# Mutating a nanobody against the LeuA allosteric domain

The starting design is a 120-residue nanobody, modelled with all three CDR loops against the strands and helices of its target, a Nitrospiraceae protein containing the allosteric (dimerisation) domain of 2-isopropylmalate synthase LeuA. All structures and binding changes here are computed, not measured.

Target: MADRITLKSFHAASGTDQVPTATVELEIDGRTIVQTGTGDGPVDAVYRTIAAITQTKSTLLMYVVKAITGGTDAQGEVSVKVQEDGRTVSGHGADTDIIMASARAYLNALNKLLYLAGKQAQGEQKVNLI

Starting design: QVQLQESGGGSVQAGGSLRLSCVASGSSVSIIVMDWYRQAPGKQRELVAGINSDGNTNYGDFVKGRFTISRDNAKNTVYLQMDSLKPEDTAVYYCAALVRRRSGYLDTYWGHGTQVTVSS

Folding the sequences together gives this model.
Amino acid sequence: MADRITLKSFHAASGTDQVPTATVELEIDGRTIVQTGTGDGPVDAVYRTIAAITQTKSTLLMYVVKAITGGTDAQGEVSVKVQEDGRTVSGHGADTDIIMASARAYLNALNKLLYLAGKQAQGEQKVNLI
Amino acid sequence: QVQLQESGGGSVQAGGSLRLSCVASGSSVSIIVMDWYRQAPGKQRELVAGINSDGNTNYGDFVKGRFTISRDNAKNTVYLQMDSLKPEDTAVYYCAALVRRRSGYLDTYWGHGTQVTVSS
Repeated sequence: MADRITLKSFHAASGTDQVPTATVELEIDGRTIVQTGTGDGPVDAVYRTIAAITQTKSTLLMYVVKAITGGTDAQGEVSVKVQEDGRTVSGHGADTDIIMASARAYLNALNKLLYLAGKQAQGEQKVNLI
Repeated sequence: QVQLQESGGGSVQAGGSLRLSCVASGSSVSIIVMDWYRQAPGKQRELVAGINSDGNTNYGDFVKGRFTISRDNAKNTVYLQMDSLKPEDTAVYYCAALVRRRSGYLDTYWGHGTQVTVSS
């Protein structure tokens, strides 16, 4: 299944004299949705904005950043765990921009939660047809 | 589960105005975004305007400030004010809603469409 939520663009800003902000553009099932939010840092601002756009009820349980060394470009890998209704999934993303890697990891996890929720809804539909 | 009903379409002369309405009804769900799309005969369906739960709006490039989307959360209704209408705006206009169900699933509901016809 193709991902239902994809990142089109984002802009994150922070500084010592301003609240971190993020403007995030997502595409969900062919619809473009843009929203701006704030957070305790640029990654947090991006995450909160994605959560607001998608209205996810999931909870972020773990956020881990690893440097991937080797080759000519250093990349970061981000792994997250999110939980919704007792289900825990992992999401992964990599990029030379750690904020981008973080956004990819979070969306990867959210798309997995959507896939699982879709399977449950199909099961519920079959039961209702009895 | 969610039903969308468009209204306000009709015929108007070029340069005129119409206001479309879309009322959402049904089970309690989280509406992420409500959109207006349009489709003229022989053309692909294209986005006209969208408004998310935060009130942020976006418009198709062809709108160029002529249309305004707004909503009334108390009535669960979105509006499309269409000004300076042109014959090329003739199309069936559809309301659509992206919703988050209680199961966590994202689903899209579509209205049946309302015809807008703009005469020269």

Numbering is sequential, not by antibody scheme, and all mutations are in the binder. In CDR1, I32 rests on target T54 and Q55, and D35 forms a salt bridge with target R31. CDR2 lines the target strand from T32 to Q35. In CDR3, L98 meets target I28, R100 pairs with target E84, and Y105 and L106 cover the target helix from L114 to G118.

Each variant is compared with its parent, the best design so far.

## I32P and L106F

Is this variant predicted to be affinity-enhancing, affinity-reducing or neutral?

Result: Neutral, so the parent stays. Proline loses I32's contacts, and position 106 leaves target R4 and L114 for a patch around target F10. The binder sits differently, so this says little about phenylalanine in the original site.

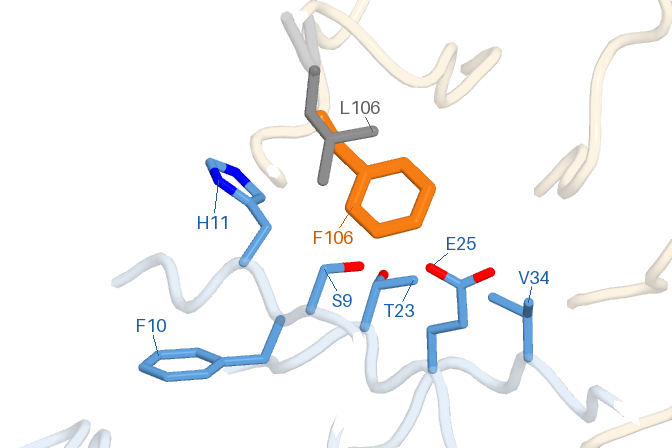
L106F near target S9, F10 and H11, with the parent laid onto the new pose (old side chain gray, new orange, target residues blue). Here and below, any dashes link polar atoms that lie close in one sampled model; the description keeps to bonds found in a majority of the models.

## S103I and Y105F

Is modelled binding gained or reduced?

Result: Reduced. In the parent, S103 only grazes the target and Y105 lies on target A117 and G118. Both lose a hydroxyl, but no reliable pose shows which change matters.

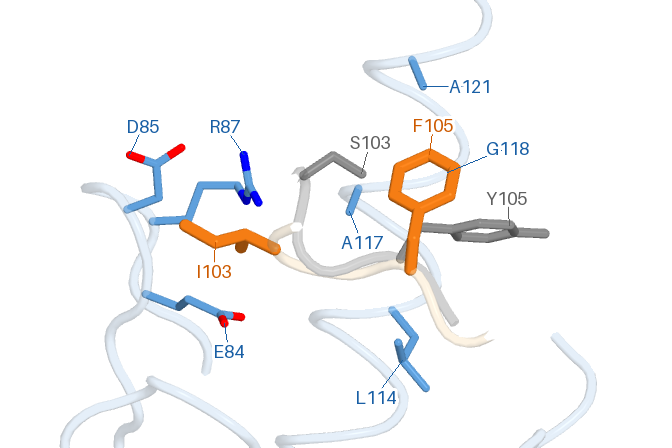
S103I and Y105F near target D85, A117 and G118.

## L98I, S103T and L106E

Is the binder expected to attach better than before?

Result: No, less well. The parent's leucines touch target I28 and L114. A charged glutamate may suit that nonpolar surface poorly, though the variant cannot be placed with confidence.

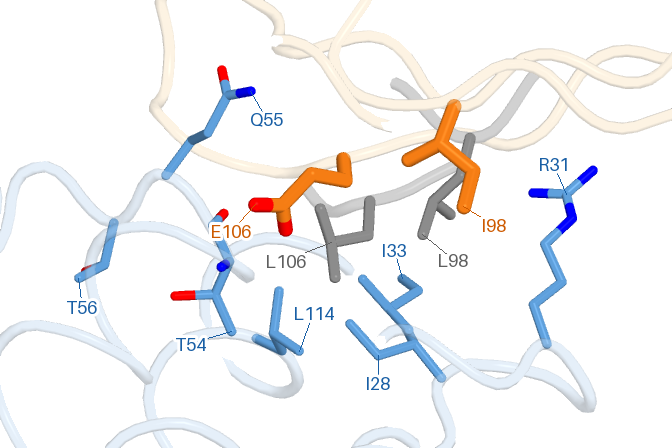
L106E and L98I on the parent's pose, near target I28, R31 and L114.

## S30F, L98F and R100K

Which way does predicted affinity shift?

Result: Downward. A ring at 98 may crowd target I28 and R31, and lysine may alter R100's hydrogen bonds to the target backbone. With the pose uncertain, none of the three mutations can be singled out.

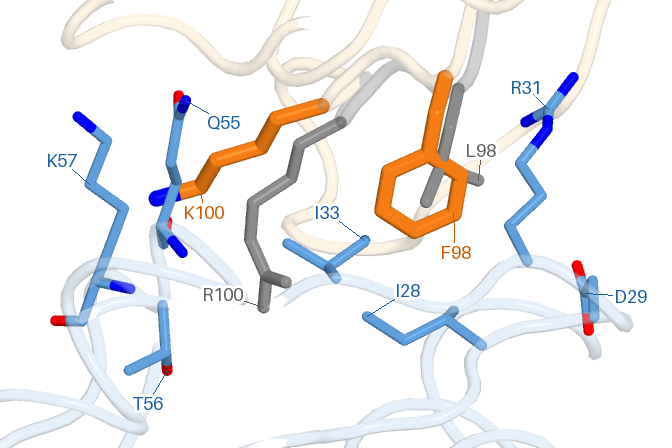
R100K and L98F on the parent's pose, near target I28, R31 and Q55.

## D54S and S103Y

Does the prediction class this pair as affinity-enhancing, affinity-reducing or neutral?

Result: Affinity-reducing. Serine shortens a side chain resting on target Q35, while tyrosine adds bulk near target D85 and A117. No dependable pose separates their effects.

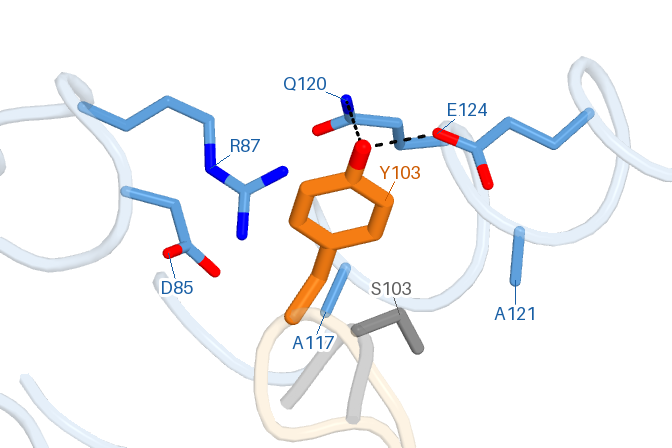
S103Y near target D85, R87 and A117.

## S30N and N56I

Does this variant gain or lose computed binding?

Result: It loses. The parent's S30 and N56 only brush target Q55 and V34, and the new pose is unresolved, so contacts do not explain the drop.

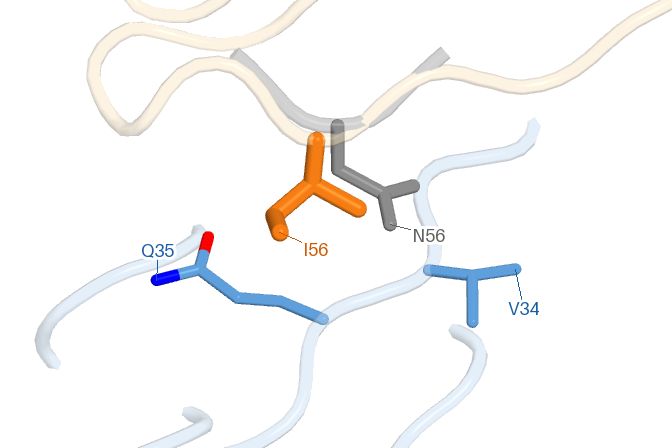
N56I near target V34 and Q35.

## D107I and Y109H

Does the modelled binder attach better afterward?

Result: Yes, and this variant becomes the parent. Position 107 skims target R4 before and after, and 109 has no lasting target contact. The contacts leave the gain unexplained.

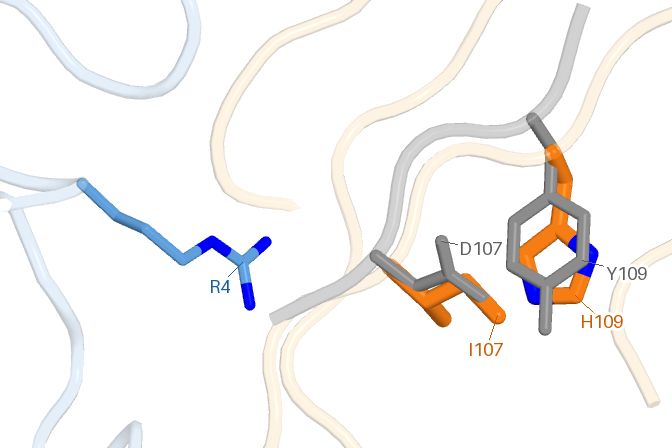
D107I and Y109H with target R4.

## N58K and H109Y

In which direction is affinity expected to move?

Result: Upward, giving a new parent that carries N58K and D107I. Lysine, like the parent's asparagine, only grazes target T32, and the restored Y109 has no steady contact. Neither offers a clear cause.

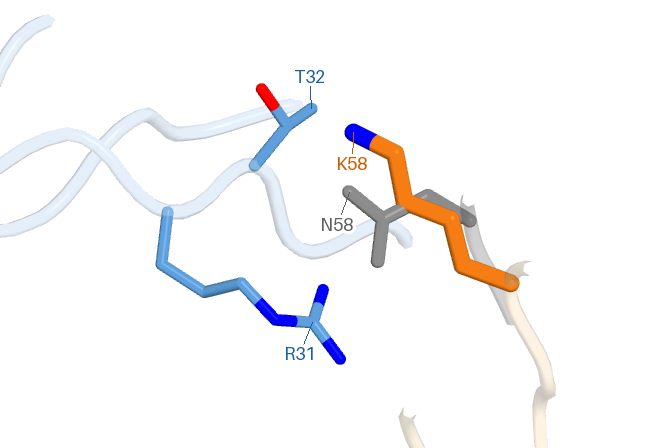
N58K near target R31 and T32.

## S30D, G50D and S103G

Is the computed effect affinity-enhancing, affinity-reducing or neutral?

Result: Affinity-reducing. D30 trades a hydrogen bond to target Q55 for a salt bridge with target K57, while positions 50 and 103 still make little or no contact. Binder I31 and R100 also lose hydrogen bonds, and Y105 leaves target G118. These losses may outweigh the new charge pair.

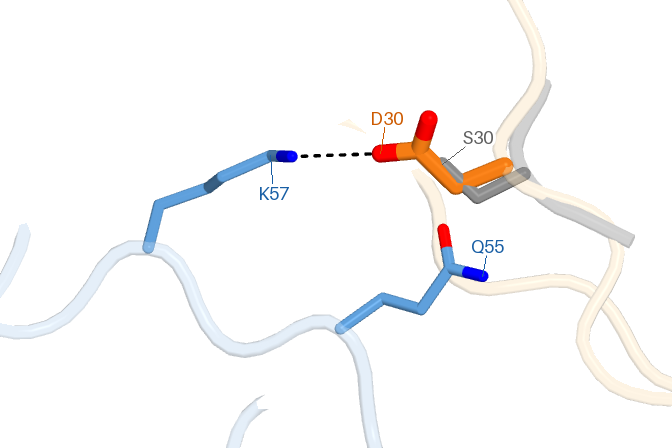
S30D near target Q55 and K57.

## V99A, R100K and I107D

Is predicted binding gained or reduced?

Result: Gained, and this variant becomes the parent. K100 keeps the hydrogen bond to target T54's backbone but no longer lies against target Q55 and T56. A99 and the restored D107 add no contact. Binder S30 loses a hydrogen bond, but the backbones of R102 and S103 now bond to target K57 and R87, and L106 settles against target R4. CDR3 may be better seated, though no single mutation can take the credit.

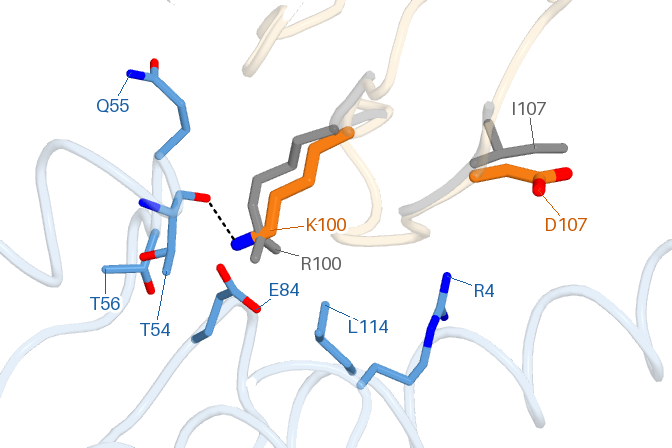
R100K and I107D near target R4, T54 and Q55.

## N52M, Y105W and L106I

Should we expect this binder to attach better?

Result: No, less well. M52 stays on target I33, tryptophan spreads onto target R4, L114 and A117, and I106 shifts its packing from target R4 to I28. Meanwhile binder I32 leaves target T54, and V33 moves from target R31 to I33. The larger ring's reach may come at a cost elsewhere.

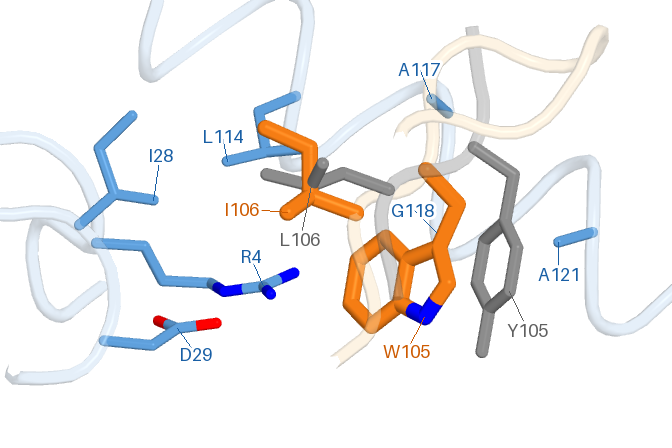
Y105W and L106I near target R4, I28 and L114.

## N52S, R102G and G104E

Which way does computed affinity move?

Result: Sharply downward. In the parent, N52 touches target I33, R102 bonds to target K57, and G104 lies near target E84. Glutamate there could repel that acid or restrict the loop, but no trustworthy pose confirms this.

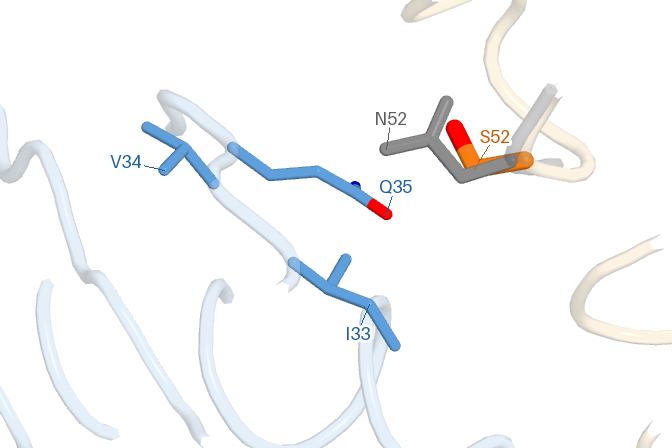
N52S on the parent's pose, near target I33, V34 and Q35.

## R102K and T108G

Is this pair predicted to enhance affinity, reduce it or be neutral?

Result: It greatly reduces it. K102 loses the backbone bond to target K57, G108 only brushes target R31, and CDR1 packing thins at S30, I32 and D35. Glycine's flexibility may unsettle the base of CDR3.

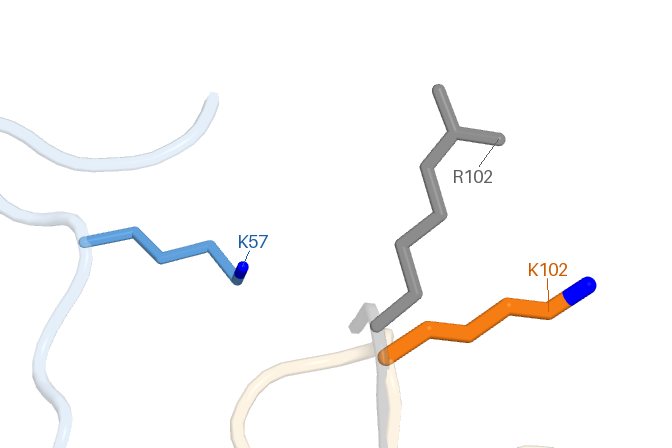
R102K near target K57.

## N52I and T108D

Is modelled binding gained or lost?

Result: Lost, by a wide margin. The parent's N52 rests on target I33, while T108 has no steady contact. The variant's pose is too uncertain to show a cause.

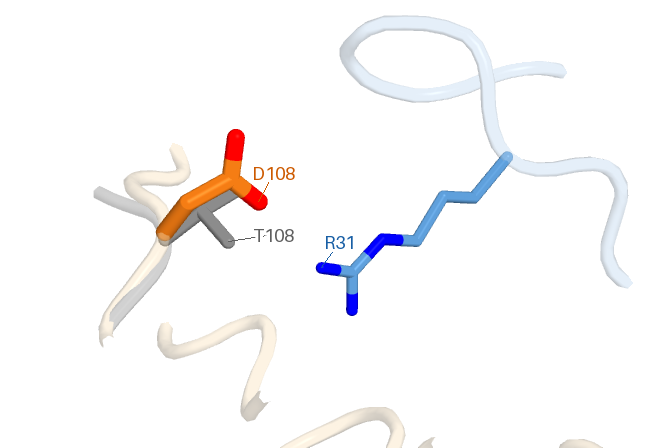
T108D on the parent's pose, near target R31.

## D54T and Y105L

Is attachment predicted to improve?

Result: No, it weakens. T54 in the binder adds a hydrogen bond to target Q35, and T108 gains one to target R31. However, leucine keeps only target A121 of tyrosine's partners, and binder K100 and R102 lose their hydrogen bonds, suggesting a poorer CDR3 fit.

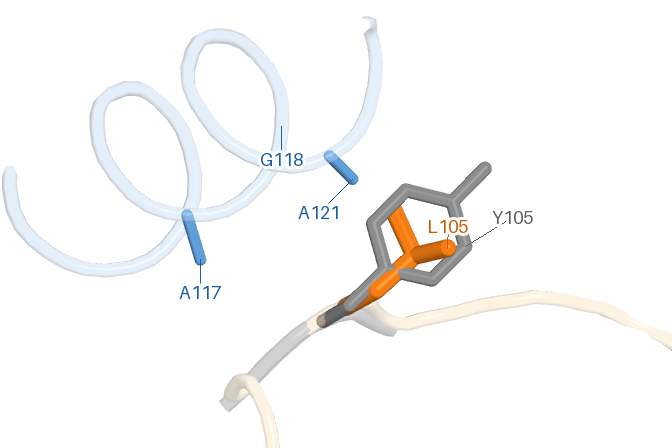
Y105L near target A117, G118 and A121.

## N52I and S103A

In which direction does predicted affinity shift?

Result: Neither, so the parent stays. I52 lies against target I33 and Q35, and A103 keeps the backbone bond to target R87, which needs no hydroxyl. Binder R102's bond disappears without evident cost. Tolerance of N52I here points to T108D as the likelier cause of their earlier joint loss.

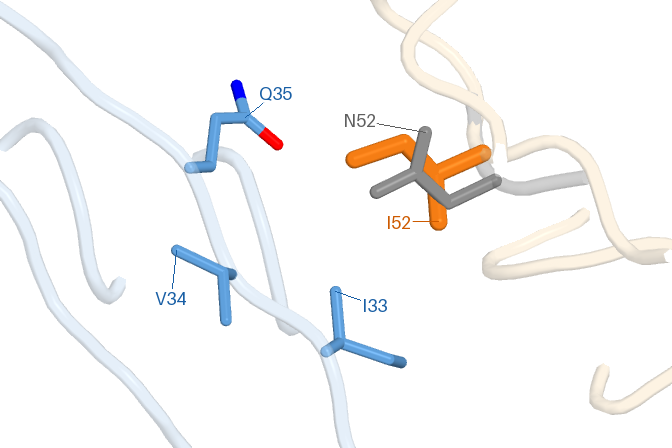
N52I near target I33, V34 and Q35.

## S30T, N56S and L106M

Is the modelled variant affinity-enhancing, affinity-reducing or neutral?

Result: Neutral, and the parent is kept. T30 still touches target Q55, and nonpolar M106 retains target L114 and the backbone bond to target R4. S56 loses its bond to target V34, perhaps offset by new ones from binder S53 and K58.

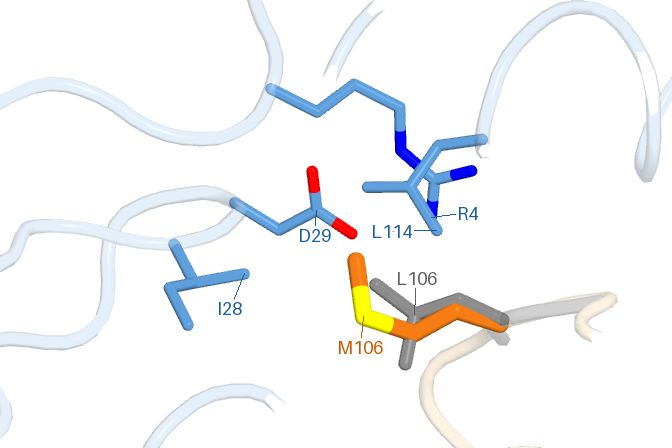
L106M near target R4, I28 and L114.

## K58Y and A96K

Is binding expected to be gained or reduced?

Result: Greatly reduced. The parent's K58 only skims target T32, and A96 has no steady contact. Position 96 usually faces into the nanobody fold, where lysine may fit badly, but no reliable pose supports a firm explanation.

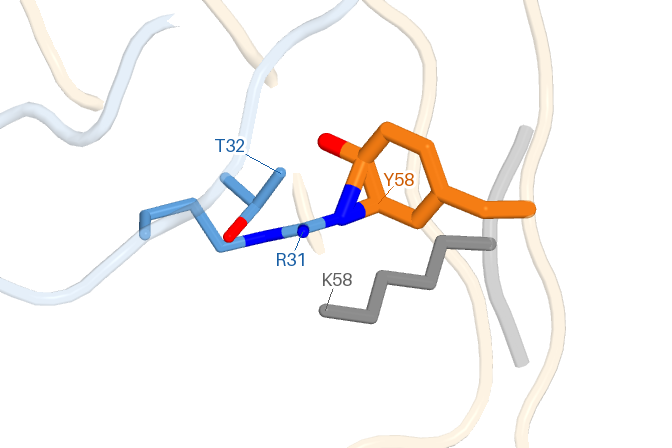
K58Y near target R31 and T32.

## The final design: N58K, V99A and R100K

The best design overall: QVQLQESGGGSVQAGGSLRLSCVASGSSVSIIVMDWYRQAPGKQRELVAGINSDGNTKYGDFVKGRFTISRDNAKNTVYLQMDSLKPEDTAVYYCAALAKRRSGYLDTYWGHGTQVTVSS

It is predicted to bind far better than the starting design, with moderate confidence in the modelled interface.

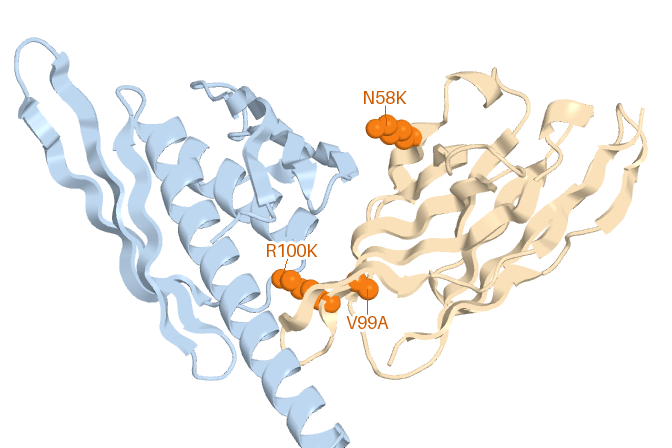
The final complex, with the target pale blue, the binder pale orange and the side chains of N58K, V99A and R100K as orange spheres.

## What this target wants from a binder

In CDR3, the predictions favor nonpolar side chains at 98 and 106 against target I28 and L114, with methionine tolerated in place of L106. They favor Y105 on the target helix: variants carrying phenylalanine, tryptophan or leucine there all fare worse, though always alongside other mutations. K100, in the company of A99 and D107, bonds to target T54's backbone. Position 103 bonds through its own backbone and accepts small serine or alanine.

Elsewhere, the favored design keeps nonpolar I32 against target T54 and Q55, and acidic D35, never varied, against target R31. Along the target strand, binder position 52 accepts asparagine or isoleucine, D54 meets target Q35, and K58 accompanies a gain despite little contact.

The predictions disfavor variants that replace R102 or T108, put an acid at 104 or 106, or combine K58Y with A96K. Because mutations come in groups, these are cautions rather than rules. An added salt bridge or a larger ring does not ensure better predicted binding when contacts elsewhere give way.